Nanobody variants against an archaeal HEPN domain protein

The target is a HEPN domain-containing protein from Euryarchaeota, and the sequence used may be a single domain of it. The site is a largely acidic helical surface with an adjoining loop.

Target sequence: MGDEEILMEKAVRKLEAARTLCEHGFYGDAVSRAYYAMFFAARALLSRRNIYPKTHRGLISQFGLKFVKNGGFQKEIFDILLRAYEDREEADYGILSEIDQKEAIIIIKGALKFVEECKTFR

Starting binder, a 118-residue nanobody: EVQLVESGGGLVQPGGSLRLSCAASGFPISSGFMSWVRQAPGKGLEWIGRIGIFGRIRYNPSLQSLVTISRDNSKNTLYLQMNSLRAEDTATYYCARREPDGSDILYWGQGTTVTVSS

Predicted complex (target, then binder):
């Protein structure tokens, strides 16, 4: 099993965790898991180009450059990754008290679309 | 050296408006999470809102209708526009920078004081 397949499997499992956490009212944790689903799917695509970013911002920057700006990956779906990154940082380390259910649902639905686009992207 | 310097505070009448500035040096303002926080006399810190490294803004829901956060990357400056000010908005206003990527490193300015006369 190659790097891409392993990373994509991690992405799917993170989506499953996000849905479960959201169902139980753990919205910040749900968003964090949904972010990591997209993170692993993005790593899967970047591995095709032998690109292995060392930081979250590096991954986001390289993904945007290689697949959105210079490829056909949908910008609206990419923007969900950016939103989720900032939400995760806020939920885990920020001054804001909570991520609400509405935001968690938006991010989880967006993460589903992101992972599906990664799976089908050529 | 990382520095954050707030300015634009002062005395303002109830119902008035004020724009605060936070001049940043030692780093590009867009490279971290920038926040506005306030502290009324004798009270704890109250978070106002933040702008993230990708430019997305989140507000304290109780203040969302009264404030607007923006930044100007070419001037390396963060702004807080406040409208319809009330006596309860009297506070010292701070800008803060949090390093991204899971860091708990936090830098604070010295603050600028806003007084809303009743």
């Amino acid at each position: 099993m190659g790097d891409e397949e392993i990373l994509m499997e991690k992405a799917v499992r993170k989506l499953e965790a996000a849905r479960t956490l959201c169902e139980h009212g753990f919205y910040g944790d749900a968003v964090s898991r949904a972010y990591y689903a997209m993170f692993f799917a993005a790593r899967a695509l970047l591995s095709r180009r032998n690109i292995y970013p060392k930081t979250h911002r590096g991954l986001i920057s390289q993904f945007g450059l290689k697949f959105v700006k210079n490829g056909g990956f949908q910008k609206e779906i990419f923007d969900i990754l950016l939103r989720a990154y900032e939400d995760r940082e806020e939920a885990d380390y920020g001054i804001l008290s909570e991520i609400d259910q509405k935001e968690a649902i938006i991010i989880i639905k967006g993460a589903l679309k992101f992972v599906e686009e990664c799976k089908t992207f050529r | 050296e990382v520095q954050l310097v707030e300015s634009g505070g002062g005395l303002v009448q109830p119902g008035g408006s004020l724009r605060l500035s936070c001049a940043a040096s030692g780093f590009p303002i867009s490279s971290g999470f920038m926040s506005w926080v306030r502290q009324a006399p004798g009270k704890g810190l109250e978070w106002i809102g933040r702008i993230g490294i990708f430019g997305r803004i989140r507000y304290n829901p109780s203040l969302q209708s009264l404030v607007t956060i923006s930044r100007d990357n070419s001037k390396n400056t963060l702004y807080l526009q406040m409208n319809s000010l009330r006596a309860e908005d009297t506070a010292t206003y701070y800008c803060a920078r949090r390093e991204p990527d899971g860091s708990d490193i936090l830098y604070w300015g010295q603050g600028t004081t806003v007084t809303v006369s009743s």

All structures and outcomes here are computed, and none has been confirmed by experiment. Numbering is sequential along each chain rather than by an antibody scheme. Each substitution is made in the reference, the best design so far, and judged against it.

Trial 1. P100D replaces a proline in the binder's CDR3 that only grazes target Arg57, Tyr85 and Glu89. Carrying P100D, the binder is predicted to bind worse than the reference. No reliable pose emerges, so contacts cannot explain the result, though proline's rigid ring may help shape the loop.

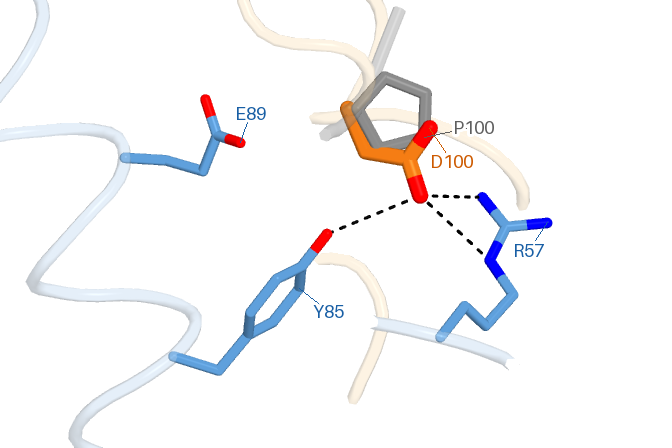
P100D beside target Arg57, Tyr85 and Glu89, with the old side chain gray, the new one orange and target residues blue. These views use one predicted model apiece and draw its polar contacts as dashes; the description keeps to bonds found in a majority of the models.

Trial 2. Y59F removes the hydroxyl from a CDR2 tyrosine that has no lasting contact with the target. Once it is introduced, predicted binding becomes neither tighter nor weaker, and the reference stands. Phe59 does not engage the target either, which probably makes the hydroxyl irrelevant to the interface.

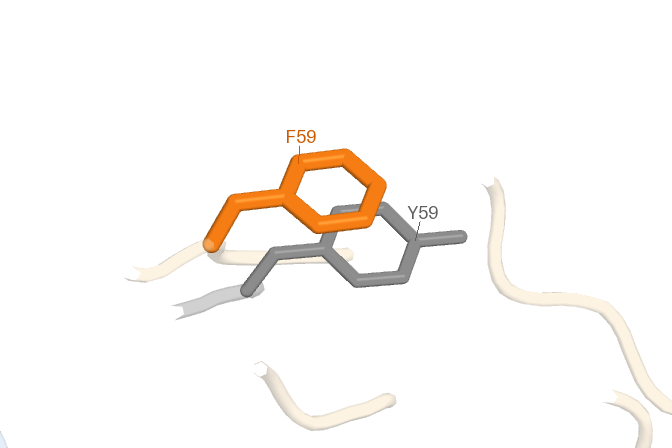
Y59F, with no target residue near enough to be drawn.

Trial 3. D101P replaces a CDR3 aspartate that lies against target Arg57 in a salt bridge and hydrogen-bonds to Tyr85. Its backbone bonds to target Tyr85 and Glu89, although its charge sits close to that of Glu89. The way I see it, D101P is a loss for predicted binding. The complex is not modelled with confidence, but proline lacks both the carboxylate and the backbone NH, and either could matter.

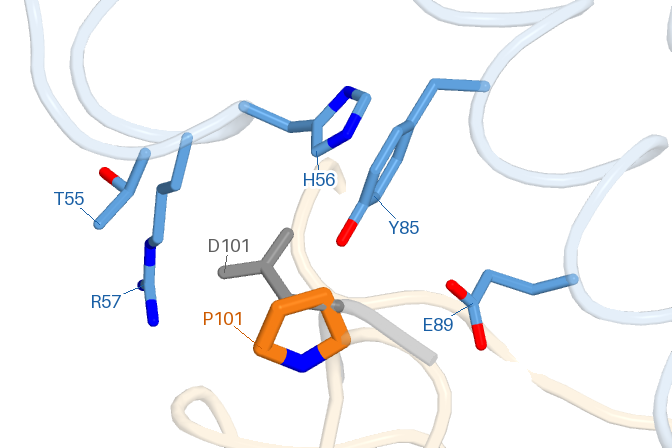
D101P with target Arg57, Tyr85 and Glu89 among the residues drawn.

Trial 4. P100F puts an aromatic ring in place of binder Pro100, at the fringe of target Arg57, Tyr85 and Glu89. Carrying it, the binder is expected to bind less well than the reference. Its placement is uncertain, and I infer that extra hydrophobic surface does not make up for the proline's backbone constraint.

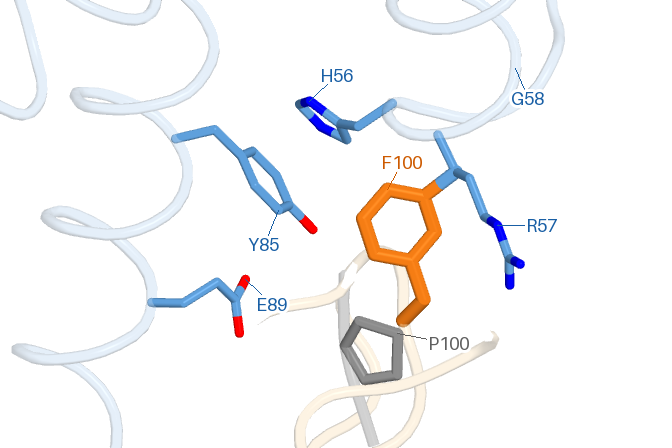
P100F near target His56, Arg57, Tyr85 and Glu89.

Trial 5. R58W replaces the CDR2 arginine that forms a salt bridge with target Asp87. Once it is introduced, the design becomes a weaker binder in the prediction. There is no dependable pose to inspect, but a bulky, mostly nonpolar indole may be a poor partner for this acidic patch.

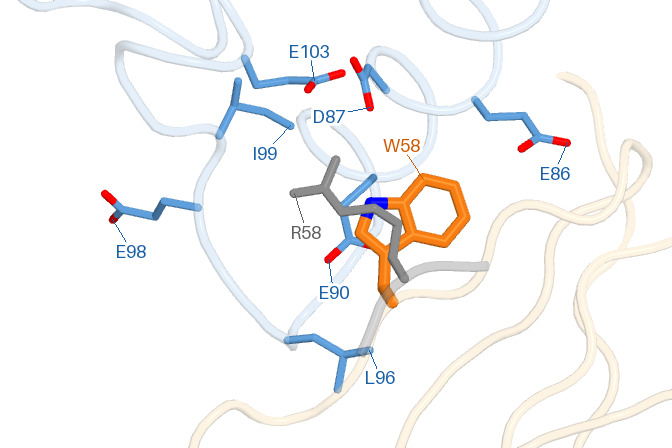
R58W among target Glu86, Asp87, Glu90 and their neighbours.

Trial 6. F33Y adds a hydroxyl to the CDR1 ring that rests against target Glu86 and Glu89. I read it as a loss for predicted binding in this reference, which keeps Phe33. The variant cannot be placed confidently on the target, so the contacts offer no explanation.

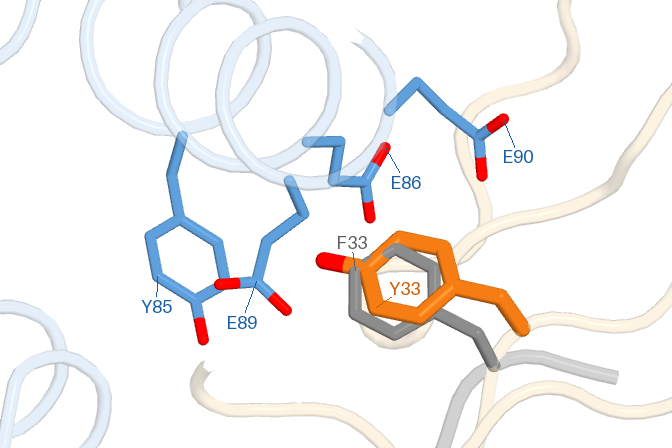
F33Y beside target Tyr85, Glu86, Glu89 and Glu90.

Trial 7. Y59W enlarges binder Tyr59, which has no consistent partner on the target. Carrying Y59W, the binder is predicted to bind much like the reference, so it is not kept. Trp59 also stays clear of the target. Elsewhere, binder Arg98 gains a hydrogen bond to the target Glu89 backbone and binder Leu106 meets target Ile95, without evident benefit.

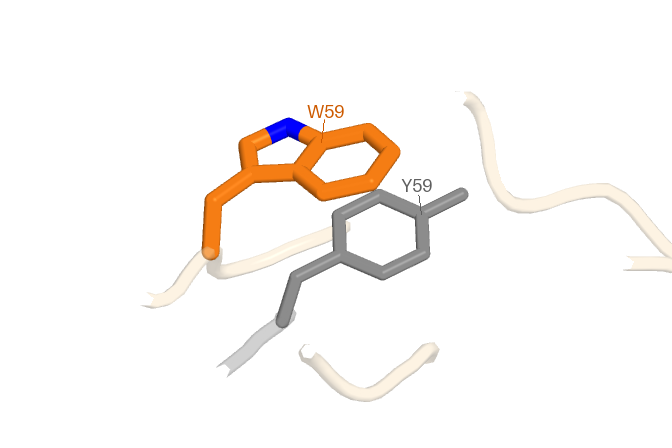
Y59W, with no target residue within drawing range.

Trial 8. F54Y alters the CDR2 phenylalanine nestled among target Ile60, Leu82, Tyr85 and Glu86, with a backbone hydrogen bond to Glu86. Once the hydroxyl is added, modelled binding is about the same, and Phe54 stays. Tyr54 makes the same contacts, suggesting that the ring does the work.

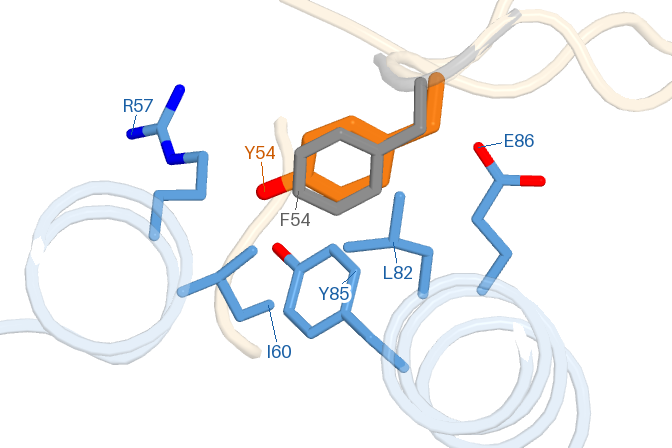
F54Y against target Arg57, Ile60, Leu82, Tyr85 and Glu86.

Trial 9. L106Y replaces a CDR3 leucine that makes no persistent target contact. The way I see it, L106Y is a gain for predicted binding, and this variant becomes the reference. Tyr106 lies against target Ile95 and Leu96 and hydrogen-bonds to the Ile95 backbone. Tyrosine probably suits this loop because it reaches further, covering nonpolar side chains while offering the main chain a polar partner.

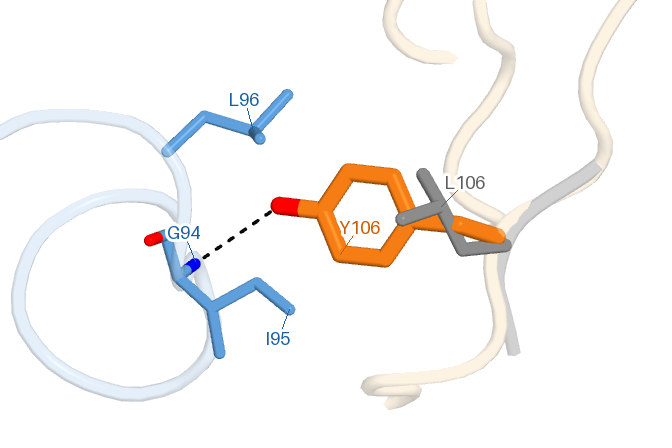
L106Y beside target Gly94, Ile95 and Leu96, with the old binder laid onto the new pose.

Trial 10. P100Y exchanges binder Pro100, still in light contact with target Arg57, Tyr85 and Glu89, for tyrosine. Carrying it, the binder is computed to bind worse than the reference. Tyr100 leans on target Arg57, and binder Asp101 loses its salt bridge to that arginine. The ring may disturb the pairing directly, or the loop may shift without proline.

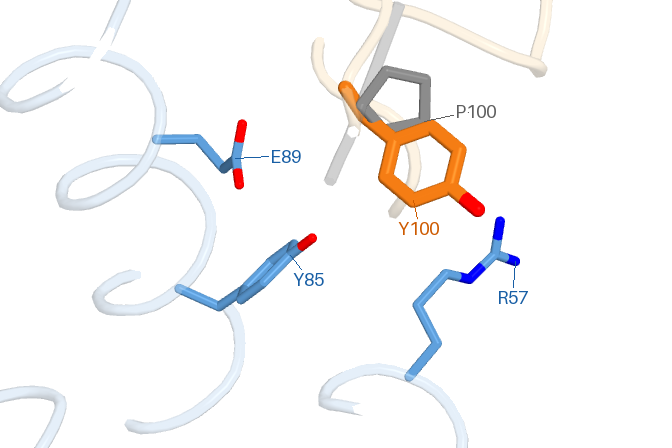
P100Y near target Arg57, Tyr85 and Glu89.

Trial 11. D104S replaces a CDR3 aspartate that just brushes target Tyr93. Once it is introduced, the design is predicted to become a tighter binder, and it takes over as the reference. Ser104 hydrogen-bonds to the backbone of Tyr93. A small neutral hydroxyl likely approaches the main chain more easily than a carboxylate does on so acidic a surface.

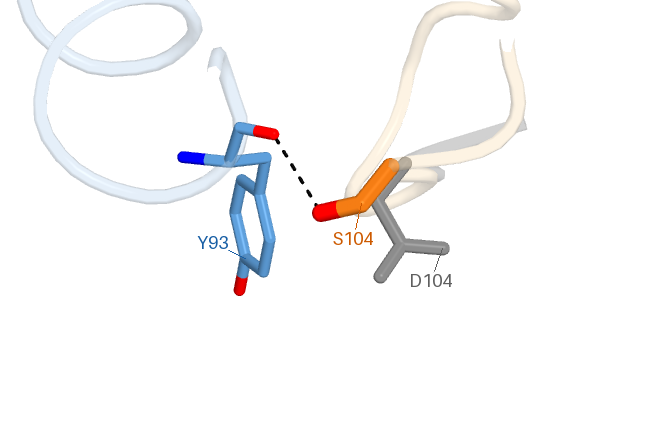
D104S next to target Tyr93.

Trial 12. F33Y is now made in a reference carrying D104S+L106Y, where binder Phe33 still rests on target Glu86 and Glu89. I count it as a gain for predicted binding, and it is carried forward. Tyr33 keeps that packing and adds a hydrogen bond to Glu89. Binder Arg98 gives up target Tyr93 and its salt bridge with Glu89, settling against Gly94. Since the same substitution fares worse in trial 6, the hydroxyl's value appears to depend on the altered CDR3, though neither substitution there can be singled out.

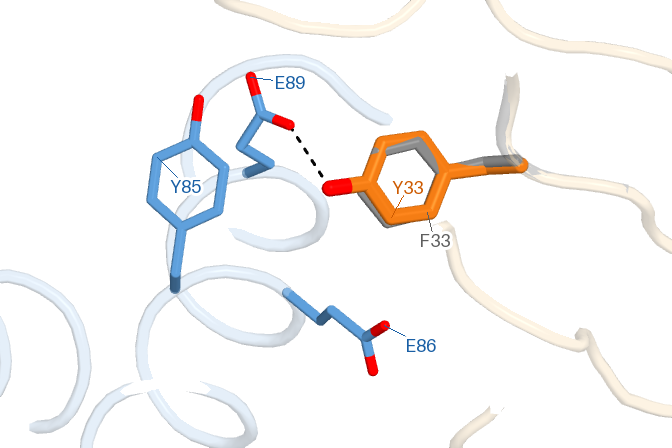
F33Y with target Tyr85, Glu86 and Glu89.

Trial 13. R56F replaces a CDR2 arginine that lies along target Asp79, Arg83 and Glu86 and forms a salt bridge with Asp79. Carrying R56F, the binder is predicted to bind better and becomes the new reference. Phe56 touches the same residues plus target Leu82, and the backbones of binder Gly55 and Phe56 hydrogen-bond to Glu86. Binder Arg58 gains packing against target Glu90 and Ile99 while losing a hydrogen bond to Ser97. Better packing and the removal of a positive charge beside Arg83 plausibly outweigh the lost salt bridge.

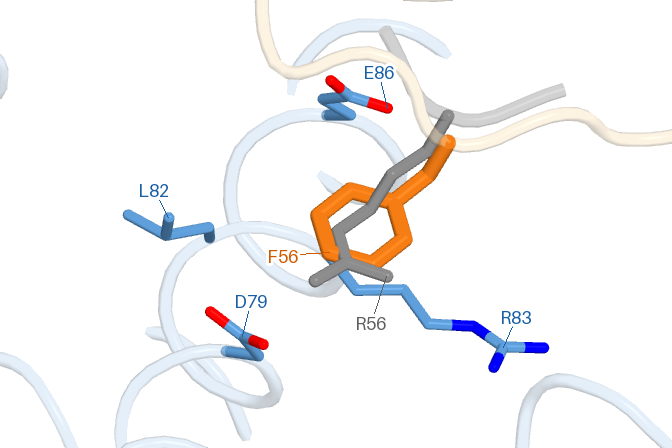
R56F against target Asp79, Leu82, Arg83 and Glu86.

Trial 14. P100W installs the largest side chain at binder Pro100, which now skims only target Arg57 and Glu89. Once it is introduced, predicted binding becomes far weaker. Trp100 presses on target Arg57 and Tyr85, while binder Ile53 loses Arg57 and binder Tyr33 loses its hydrogen bond to Glu89. Binder Arg98 swings from target Gly94 back to Glu89. Bulk in place of proline seems to unsettle the neighbouring loops.

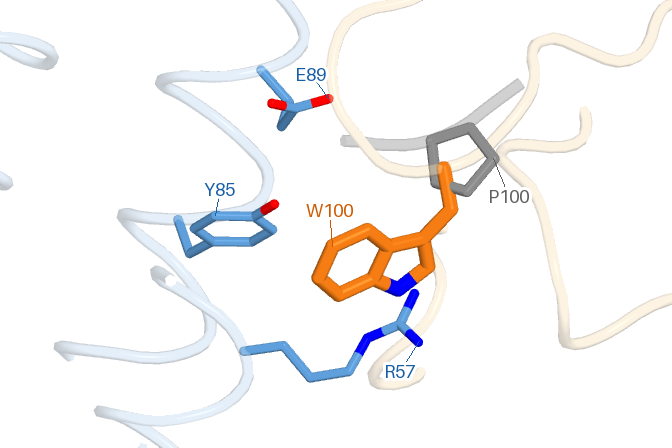
P100W beside target Arg57, Tyr85 and Glu89.

Trial 15. I53Q replaces a CDR2 isoleucine that sits against target Arg57 and Tyr85 and bonds through its backbone to Glu86. As I see it, this is a loss for computed binding. Gln53 keeps the backbone bond and hydrogen-bonds to Arg57, but the packing disappears. Binder Tyr33 again loses its bond to target Glu89, and binder Arg98 returns to Glu89 and Tyr93. A polar contact apparently cannot replace the nonpolar fit here.

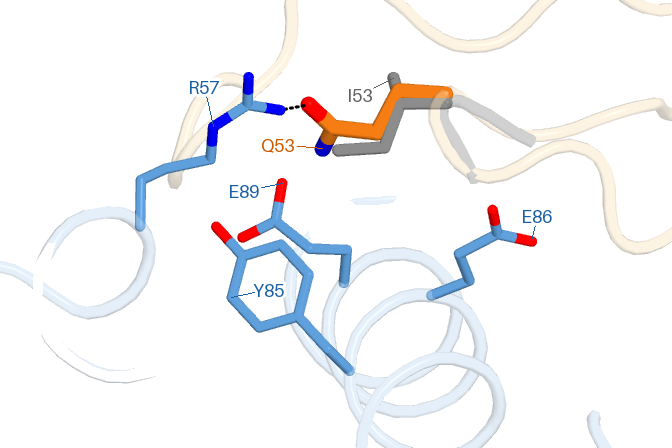
I53Q among target Arg57, Tyr85, Glu86 and Glu89.

Trial 16. R58Y replaces binder Arg58, which now touches target Glu90 and Ile99, forms a salt bridge with Glu90 and hydrogen-bonds to the Glu98 backbone. Carrying R58Y, the binder is expected to bind like the reference, and Arg58 stays. Tyr58 contacts target Glu86, Asp87 and Glu103, with hydrogen bonds to Glu86, Asp87 and the Arg83 backbone. Binder Arg50 loses its bridge to target Glu86 but bonds to Ser97, and binder Arg98 pairs with Glu90. One polar network seems to be traded for another of similar worth.

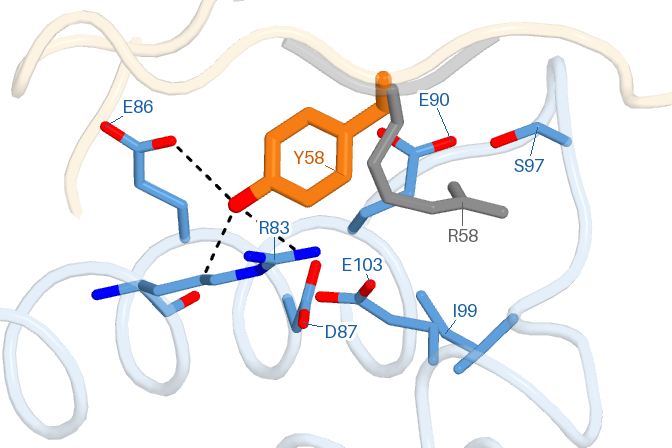
R58Y with target Arg83, Glu86, Asp87, Glu90 and nearby residues.

Trial 17. S31T adds a methyl group to a CDR1 serine that scarcely reaches target Arg57. With it in place, predicted binding is essentially unchanged, and the reference stands. Thr31 is just as marginal a contact, so the methyl probably has little to act on.

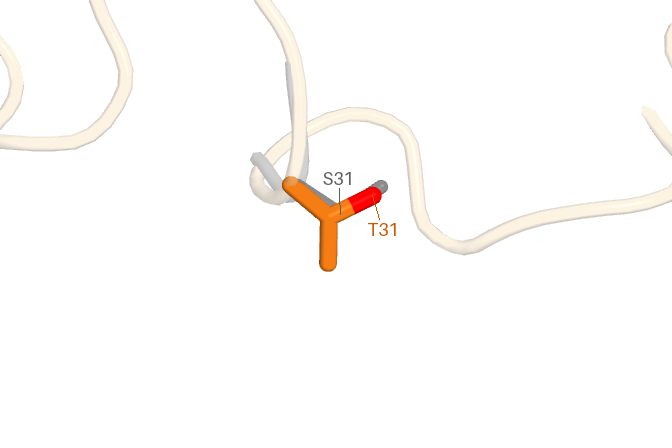
S31T, with no target residue close enough to appear.

Trial 18. S104G removes the binder side chain that hydrogen-bonds to the backbone of target Tyr93. I take it as a loss for predicted binding. Gly104 only grazes Tyr93, and binder Asp101 no longer packs against target Arg57. The missing hydroxyl is a likely cause, perhaps with added loop flexibility, so serine seems to offer more than the absence of a charge.

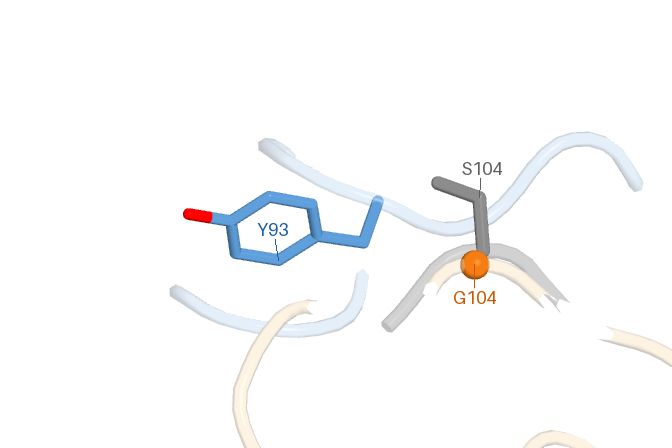
S104G next to target Tyr93.

Trial 19. D101L puts a nonpolar side chain in place of binder Asp101, which pairs with target Arg57, hydrogen-bonds to Tyr85 and sits near the like-charged Glu89. Carrying D101L, the binder is predicted to bind worse than the reference. Leu101 retains only the backbone bond to Glu89, binder Tyr33 loses its hydrogen bond to that residue, and binder Arg98 shifts from target Gly94 to Tyr93. The carboxylate's partners appear to be worth more than any repulsion it suffers.

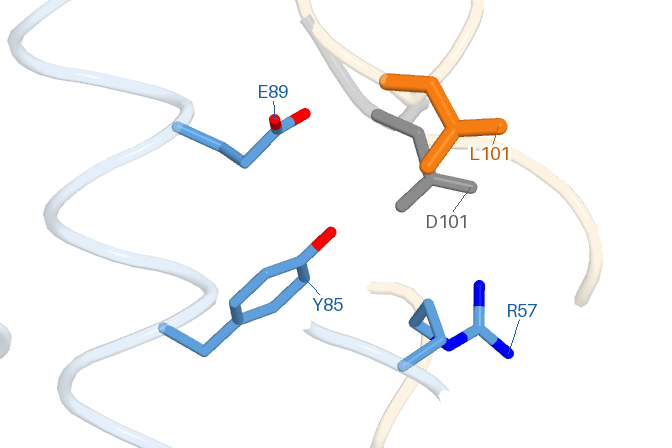
D101L beside target Arg57, Tyr85 and Glu89.

The best design in the series is the variant from trial 13, F33Y+R56F+D104S+L106Y. It is predicted to bind far better than the start, and its interface is modelled with confidence.

Final sequence: EVQLVESGGGLVQPGGSLRLSCAASGFPISSGYMSWVRQAPGKGLEWIGRIGIFGFIRYNPSLQSLVTISRDNSKNTLYLQMNSLRAEDTATYYCARREPDGSSIYYWGQGTTVTVSS

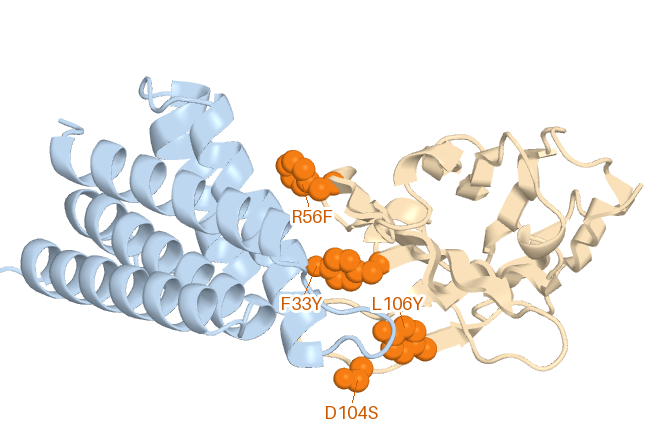
The whole final complex, with the target pale blue, the binder pale orange and the side chains that differ from the start as orange spheres.

On the target's helices, the predictions favor nonpolar packing beside well-placed charges. Binder Ile53, Phe54 and Phe56 cover the patch around target Leu82 and Tyr85, while the backbone of this stretch hydrogen-bonds to Glu86. Binder Arg50 and Arg58 meet the acidic cluster of Glu86, Asp87 and Glu90, and binder Asp101 answers target Arg57. Tyrosine serves about equally well at binder positions 54 and 58. At position 33 it is favored as a partner for target Glu89, but only in the trial with D104S+L106Y present.

On the target's loop, the predictions favor hydroxyl groups that reach the main chain: a small serine at binder position 104 for target Tyr93, and a tyrosine at 106 that also covers Ile95 and Leu96. Binder framework residues Val37, Trp47 and Trp108 gather around Leu96, though they, like Arg50, are not varied here. The substitutions tried at binder positions 31 and 59 make little difference. The predictions argue against acidic or aromatic replacements for binder Pro100, glutamine at 53, tryptophan at 58, and loss of either the Asp101 carboxylate or the Ser104 hydroxyl.